Designing a minibinder against a peptidyl-prolyl isomerase

A binder at this site had to pay for stripping water from a chemically mixed surface, where exposed strand edges and charged side chains lay among aliphatic and aromatic groups. The target was a peptidyl-prolyl cis-trans isomerase from Candidatus Hydrogenedentes, possibly one domain of the full protein. Nothing was measured in a laboratory: structures and outcomes alike were computed.

Target sequence: MQRAQAGDRVAVNYRVTRMDGEVVDASPEGETLELVIGANRHLPGFETAVLGMAPGESRELVLPPEEAFGVFDPELVVEIAAEHFPEGRIPETGRRFVMETADGGRSLLTVVAVDGDQVVVDANHPLVGEALRVELSLSAILGPGGEPETAVTA

Starting binder, 70 residues: RRVLDARGARFEEVDPEDVLPPPPIPPFASEERLRRLARRRAPDAEVDVFLGLPEFGGHWYVILRRPRRR

This is the structural model for those sequences.
Amino acid sequence: MQRAQAGDRVAVNYRVTRMDGEVVDASPEGETLELVIGANRHLPGFETAVLGMAPGESRELVLPPEEAFGVFDPELVVEIAAEHFPEGRIPETGRRFVMETADGGRSLLTVVAVDGDQVVVDANHPLVGEALRVELSLSAILGPGGEPETAVTA
Amino acid sequence: RRVLDARGARFEEVDPEDVLPPPPIPPFASEERLRRLARRRAPDAEVDVFLGLPEFGGHWYVILRRPRRR
């Protein structure tokens, strides 16, 4: 039985869930993600999990927050003068806004408090601090990839 | 706690339920892939995909844009 080795090009399916079971992403029906084992420095957990798999096998792994949406960063909790919000209205706690800067950069902000005419927002990703569960299955070993390089397929 | 200079910035409110979590790992993420996945989950919604500011972590965001709810 052939098993995935470093340097192999493989086809995988995946399902990513929060620890409560909510699905956050999954490979589309009938589609696989191709990757070369050892070429993707941004996938240490995937490469470890895929090594030694045979086609048809599945494995679970847990991505810690630092490999997912980050560890909570208190420096990303900042104040914005209420006057900058739409129509000058003070937003309620829990509201979310896309902020677009003058030069076109964008980010998502969540209102966590209001202090007089200052709005306290959290710029951390909404899933910050969460570990994620990944279910990974090997669909096929496509052969030696030959070269260590990052492979990104749609 | 620091004060962010928001002069010239625009703020557009979004419903928390319309913020979809993208894949957390770069090999799965591209603008085109994220749009395709979002359309499968919400085929009637307009999809806004962008890469966030580096100073705020540089995460991908996927947001459904729907007609204003009443």

Each trial altered the binder and was compared with the baseline, the best design up to that point. Changes came in groups, so their individual roles could only be inferred.

1. Changing leucine 4 to tryptophan, arginine 40 to isoleucine and leucine 51 to arginine left predicted affinity about the same. In the binder's opening loop, Trp4 kept the backbone hydrogen bond to target Glu79 and the packing on Val78 and Met99, trading Ile80 for Thr101. Helix residue 40 let go of target Pro28, and strand residue 51 stayed peripheral. A larger hydrophobe seemed tolerable at position 4, but the baseline was retained.

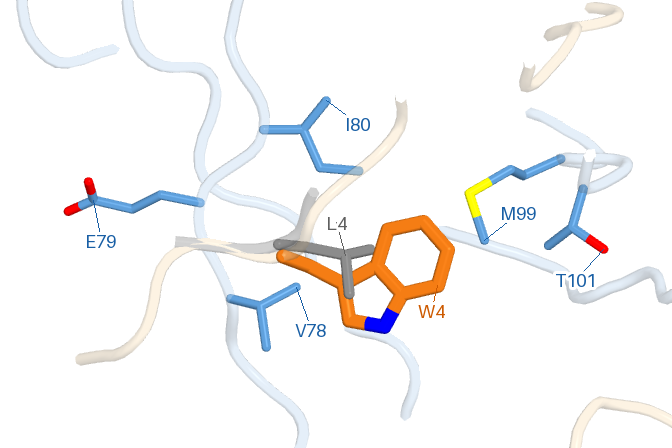
Leucine 4 to tryptophan near target Val78, Ile80, Met99 and Thr101, with the old side chain gray, the new one orange and target residues blue. The close-ups each come from a single predicted structure, whose polar contacts are dashed; the text goes by what most predictions agree on, which may be fewer bonds.

2. Leucine 4 to asparagine, with alanine 9 to arginine, was expected to hurt. Asn4 preserved the backbone bond but lost target Ile80 and Met99, while loop residue Arg9 added target Thr101. A small polar amide probably covered this greasy patch less well than leucine or tryptophan.

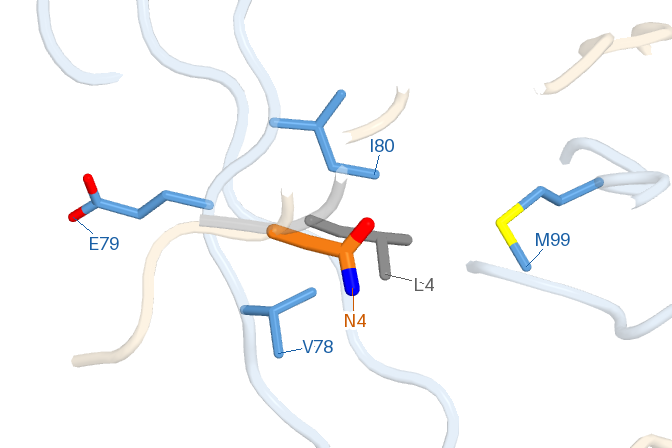
Leucine 4 to asparagine beside target Val78, Glu79, Ile80 and Met99.

3. With arginine 1 to histidine, proline 22 to tyrosine and arginine 33 to tyrosine, predicted affinity increased. Terminal His1 kept its packing but gave up a salt bridge to target Glu79, and loop residue Tyr22 lay against target Phe69, as proline had. On the helix, Tyr33 hydrogen-bonded to target Tyr14 and Asp25, whereas arginine had bonded to Tyr14 and Ala154. Either tyrosine may have contributed, and all three changes entered the baseline.

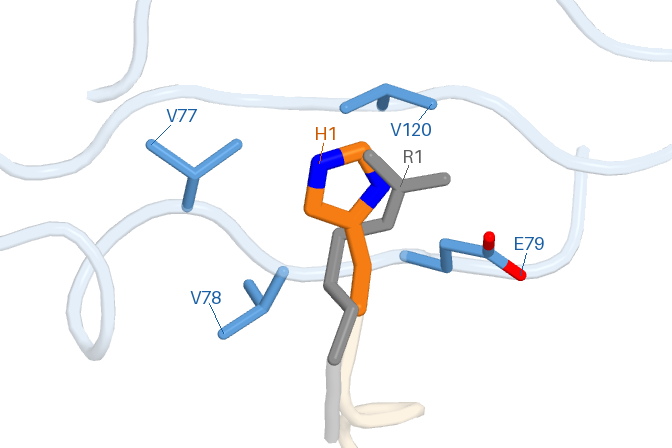
Arginine 1 to histidine beside target Val77, Val78, Glu79 and Val120.

4. Phenylalanine 28 to lysine and aspartate 48 to glutamate were predicted to destabilize the complex. The binder's loop phenylalanine had nestled against target Tyr14, Leu33 and Phe46, where lysine found no lasting contact. Strand residue Glu48 still paired with target Arg106, so replacing a hydrophobic ring with a charge was the likelier cause.

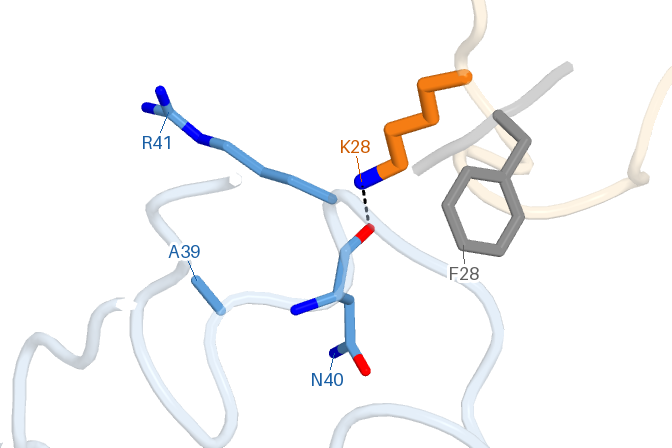
Phenylalanine 28 to lysine near target Ala39, Asn40 and Arg41, with the old binder overlaid on the new pose.

5. Leucine 37 to isoleucine plus glutamate 55 to aspartate was expected to help. Helix residue Ile37 packed against target Asp25, which leucine had only grazed, while loop residue 55 remained at the fringe of target Leu76. Binder Tyr33 now rested on target Leu33, and binder Ile25 exchanged target Leu43 for Gly45. These small adjustments did not clearly explain the gain. Both changes were carried forward.

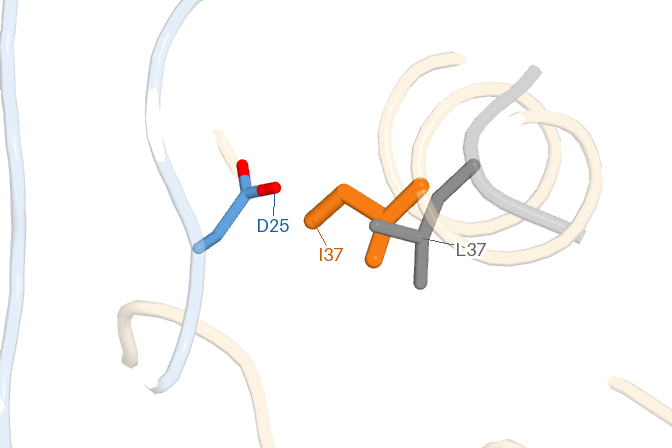
Leucine 37 to isoleucine next to target Asp25.

6. Predicted affinity was much lower after phenylalanine 11 to tryptophan, isoleucine 37 to leucine and arginine 65 to threonine. Binder Phe11, on the first strand, had filled a pocket of target Ile80, His84, Phe85, Pro86, Phe97, Met99 and Leu109. Tryptophan kept most of these, but hydrogen-bonded to the His84 backbone instead of packing on that residue. Leu37 still met target Asp25, and strand residue 65 lost a faint touch on target Val98. Crowding by the larger ring was possible, though the contacts hardly accounted for so large a drop.

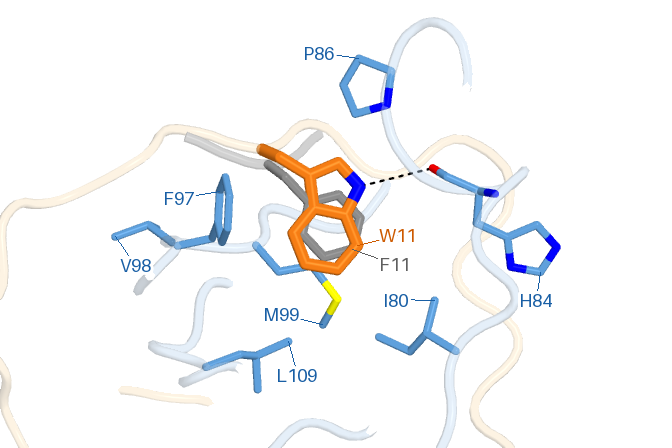
Phenylalanine 11 to tryptophan among target Ile80, His84, Pro86, Phe97, Met99 and Leu109.

7. Phenylalanine 11 to leucine and aspartate 55 to leucine made the design far less likely to bind, by the model. Leu11 no longer reached target Ile80, Pro86 or Leu109, suggesting an underfilled pocket. Position 55 stayed marginal, while binder Tyr22 and Pro23 lost their packing on the target.

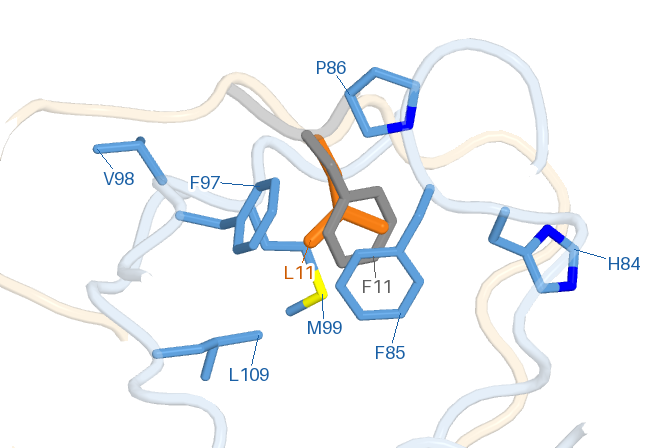
Phenylalanine 11 to leucine among target His84, Phe85, Pro86, Phe97, Met99 and Leu109.

8. When phenylalanine 11 to leucine was combined with valine 14 to isoleucine and proline 24 to alanine, predicted affinity decreased. Leu11 fell short of the same pocket residues. In the binder's long loop, Ile14 kept its backbone bond to target Arg96 but moved its packing to Val98, and Ala24 lost proline's hold on target Ala68, Phe69 and Leu132. Less hydrophobic burial at both 11 and 24 plausibly contributed.

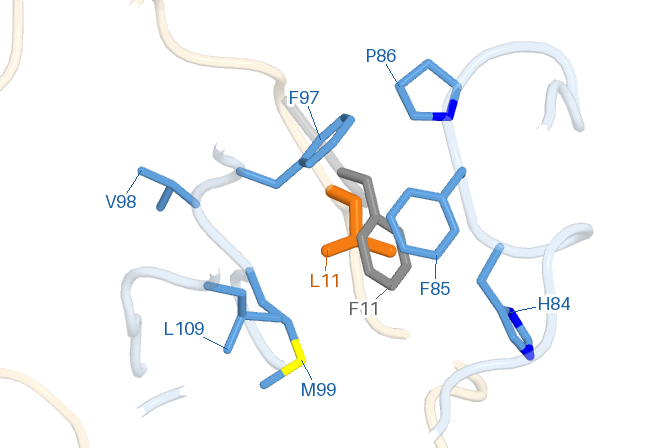
Phenylalanine 11 to leucine, with target His84, Phe85, Phe97 and Met99 among the residues drawn.

9. Proline 16 to aspartate and proline 24 to phenylalanine were predicted to destabilize the complex greatly. Loop residue Asp16 replaced packing on target Arg96 with a salt bridge. Phe24 left proline's partners for target Val16, Phe46 and Val134, and binder Tyr22 came off target Phe69. Since proline restricts backbone motion, these replacements may have cost the loop its shape despite the new contacts.

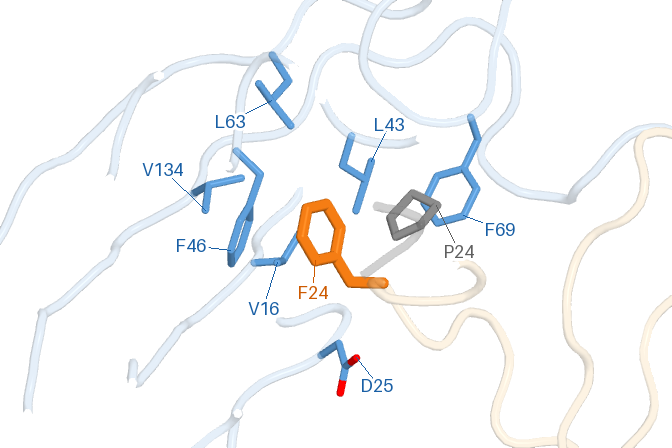
Proline 24 to phenylalanine near target Val16, Phe46, Phe69 and Val134.

10. Arginine 7 to tyrosine with proline 26 to isoleucine lowered predicted affinity. Loop position 7 only brushed target His84 either way. Pro26 had scarcely met target Phe46; Ile26 packed on target Leu33, while binder Phe28 lost both Leu33 and Tyr14. The new contact seemed to come at a valuable neighbor's expense.

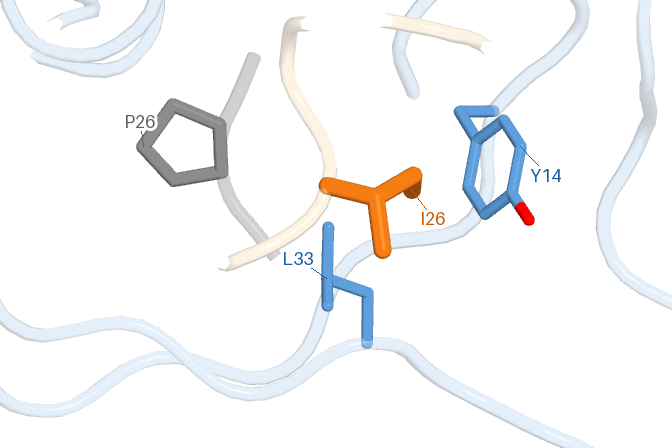
Proline 26 to isoleucine near target Tyr14 and Leu33, with the old binder overlaid on the new pose.

11. The model judged the design less likely to bind after phenylalanine 50 to leucine and arginine 65 to lysine. On the binder's second strand, Phe50 had spanned target Val98, Arg106 and Ser107. Leucine lost Ser107, and Lys65 made no persistent contact. A broad, flat ring probably suited this stretch of target strand better.

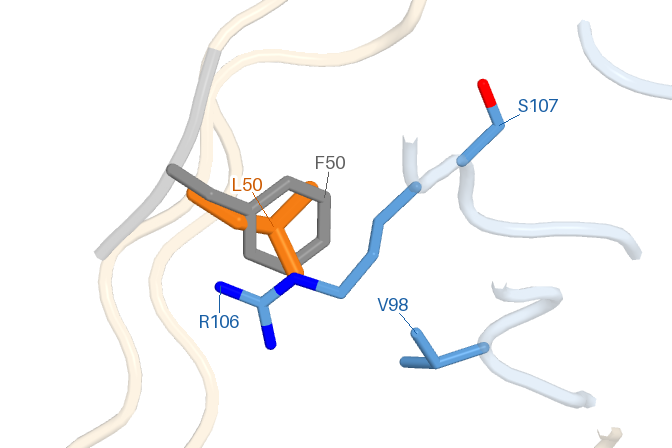
Phenylalanine 50 to leucine against target Val98, Arg106 and Ser107.

12. Phenylalanine 11 to tryptophan, proline 22's replacement tyrosine 22 to tryptophan, and proline 23 to tyrosine were expected to hurt badly. Trp11 again lost packing on target His84. Trp22 only skimmed target Phe69, and Tyr23 gave up proline's fit against target Val16 and Asp25. The binder shifted, pulling its Pro24 off target Ala68 and Leu132, which suggested too much added bulk.

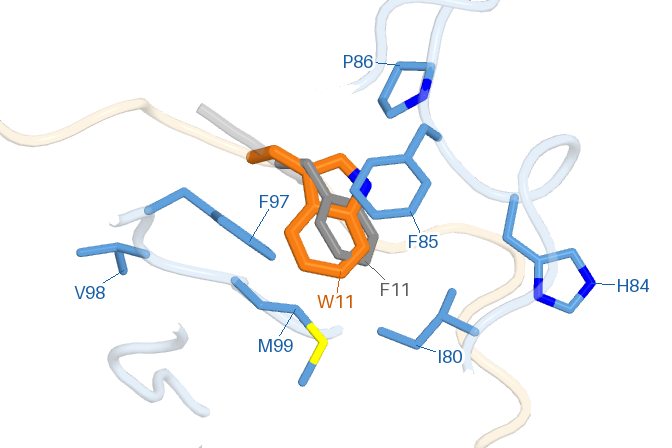
Phenylalanine 11 to tryptophan amid target Ile80, His84, Phe85, Pro86, Phe97 and Met99.

13. Following arginine 2 to glutamine, valine 19 to tyrosine and tyrosine 33 to phenylalanine, predicted affinity decreased sharply. Gln2 kept its backbone bond to target Glu79 but lost packing on Val78, while Phe33 still lay on target Leu33. Loop residue 19 left target Leu108 to hydrogen-bond with Arg96, and binder Pro16, Pro21 and Tyr22 lost contacts. Valine may have been pinning the long loop in place.

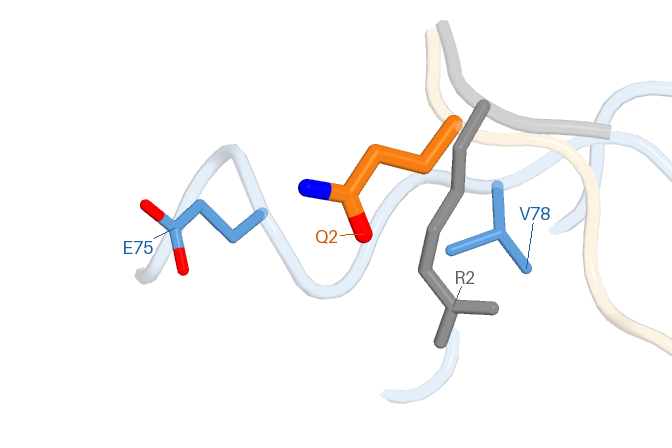
Arginine 2 to glutamine near target Glu75 and Val78.

14. Alanine 6 to arginine, phenylalanine 50 to arginine and aspartate 55 to valine made binding far less likely, by the model. No reliable arrangement of the complex emerged, so new contacts could not be read. Loop residue Ala6 had sat against target His84, and Phe50 against target Arg106. Crowding at the former or charge repulsion at the latter were possible explanations.

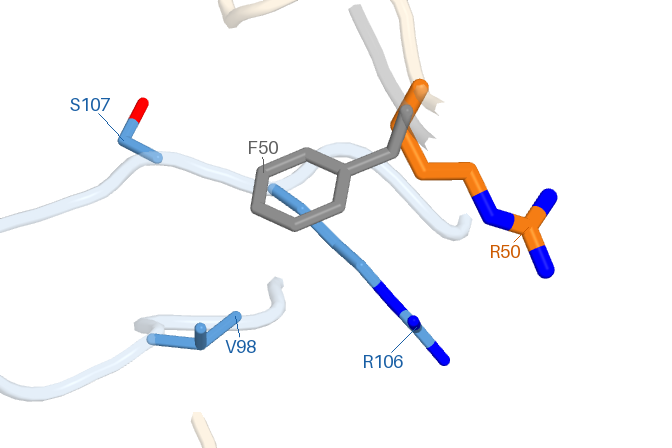
Phenylalanine 50 to arginine, drawn with target Val98, Arg106 and Ser107.

15. Arginine 41 to leucine, phenylalanine 50 to glutamate and phenylalanine 56 to leucine gave much lower predicted affinity. Helix residue 41 lost its hydrogen bond to the backbone of target Val24, and loop residue Leu56 kept target Ala123 but lost Ser107. Glu50 formed a salt bridge with target Arg106 in place of the ring's packing. Complementary charge apparently could not offset the combined losses.

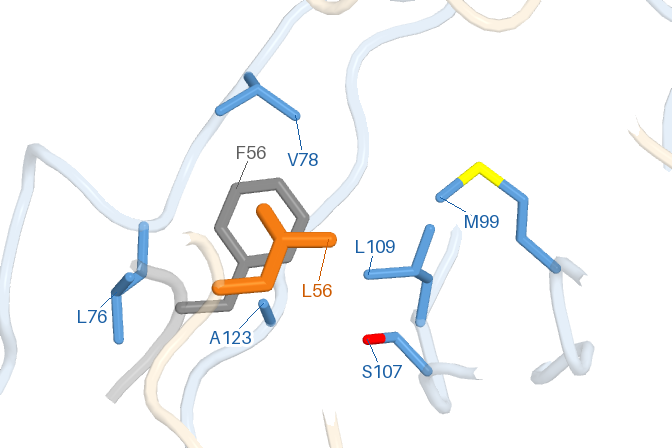
Phenylalanine 56 to leucine near target Leu76, Ser107 and Ala123.

16. Together, valine 3 to serine, proline 24 to tyrosine and phenylalanine 28 to aspartate were predicted to destabilize the complex severely. Position 3, in the opening loop, stayed peripheral. Tyr24 abandoned proline's site for target His42, Asp28 found no stable partner, and binder Ile25 lost target Gly45 and Phe46. The loop seemed to have been lifted from its hydrophobic bed.

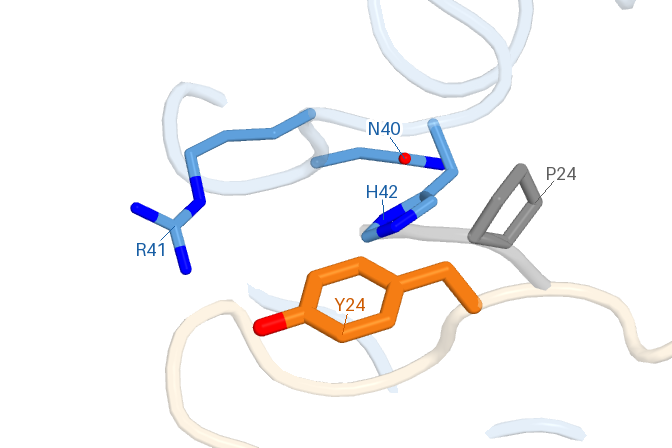
Proline 24 to tyrosine near target Asn40, Arg41 and His42, with the old binder overlaid on the new pose.

17. Tyrosine 61 to valine and isoleucine 63 to leucine, both on the binder's third strand, were expected to hurt. Val61 retained target Leu108 but lost His125, probably for lack of the ring's reach. Position 63 made only glancing contact before and after, while binder Tyr22 moved from target Phe69 to Val24 and Leu127.

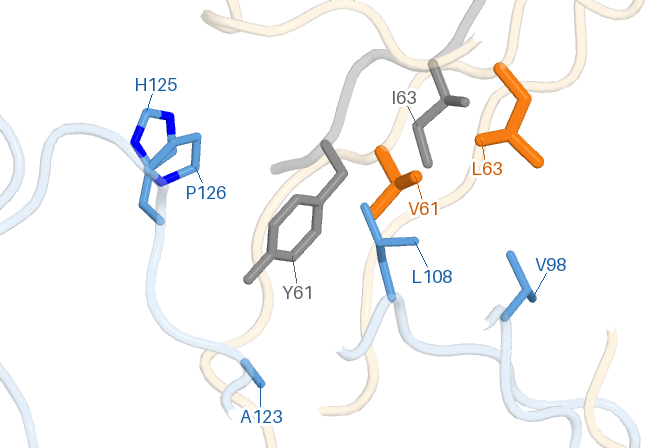
Tyrosine 61 to valine and isoleucine 63 to leucine near target Val98, Leu108 and His125.

18. Valine 19 to alanine, arginine 40 to alanine and aspartate 48 to glycine caused a large decrease in predicted affinity. Ala19 lost target Leu108, and Gly48 lost the salt bridge to target Arg106. In this baseline, Arg40 had bonded to target Tyr14 and Asp25, but alanine kept only the packing on Pro28. Those polar links were absent from the starting design, which might explain why losing this arginine had been tolerated in trial 1.

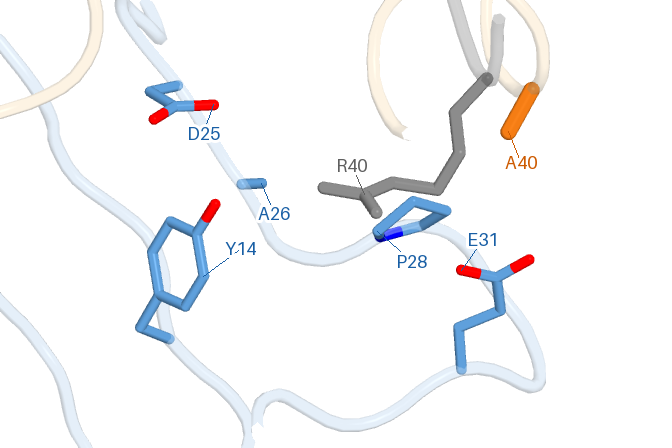
Arginine 40 to alanine near target Tyr14, Asp25 and Pro28.

The best design overall came from trial 5. It carried His1, Tyr22, Tyr33, Ile37 and Asp55, ranked above the start, and had a confidently predicted interface.

Final binder: HRVLDARGARFEEVDPEDVLPYPPIPPFASEEYLRRIARRRAPDAEVDVFLGLPDFGGHWYVILRRPRRR

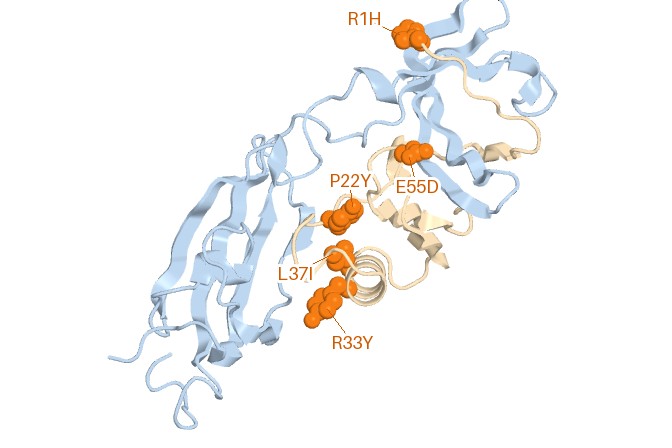
The whole final complex, with the target pale blue, the binder pale orange and side chains that differ from the start shown as orange spheres.

The predictions favored a binder that paired its backbone with target Glu79, Arg96, Val98 and Glu100 and fitted hydrophobic groups closely alongside. That meant a sizeable hydrophobe at binder position 4 and phenylalanine at 11, in the pocket around target Phe85 and Phe97. In the long loop they favored valine at 19 against target Leu108, a proline-rich stretch with Pro24 against target Phe69 and Leu132, and phenylalanine at 28 against target Tyr14, Leu33 and Phe46. Aromatic rings at binder positions 50 and 61 covered target Val98 and His125 respectively, while binder Arg40 and Asp48 supplied opposite charges to target Asp25 and Arg106.

Because changes were grouped, these preferences remained inferences. The predictions argued against resizing binder Phe11, replacing the loop prolines at 23, 24 and 26, or putting charge at 28 or 50, even where it gained a salt bridge.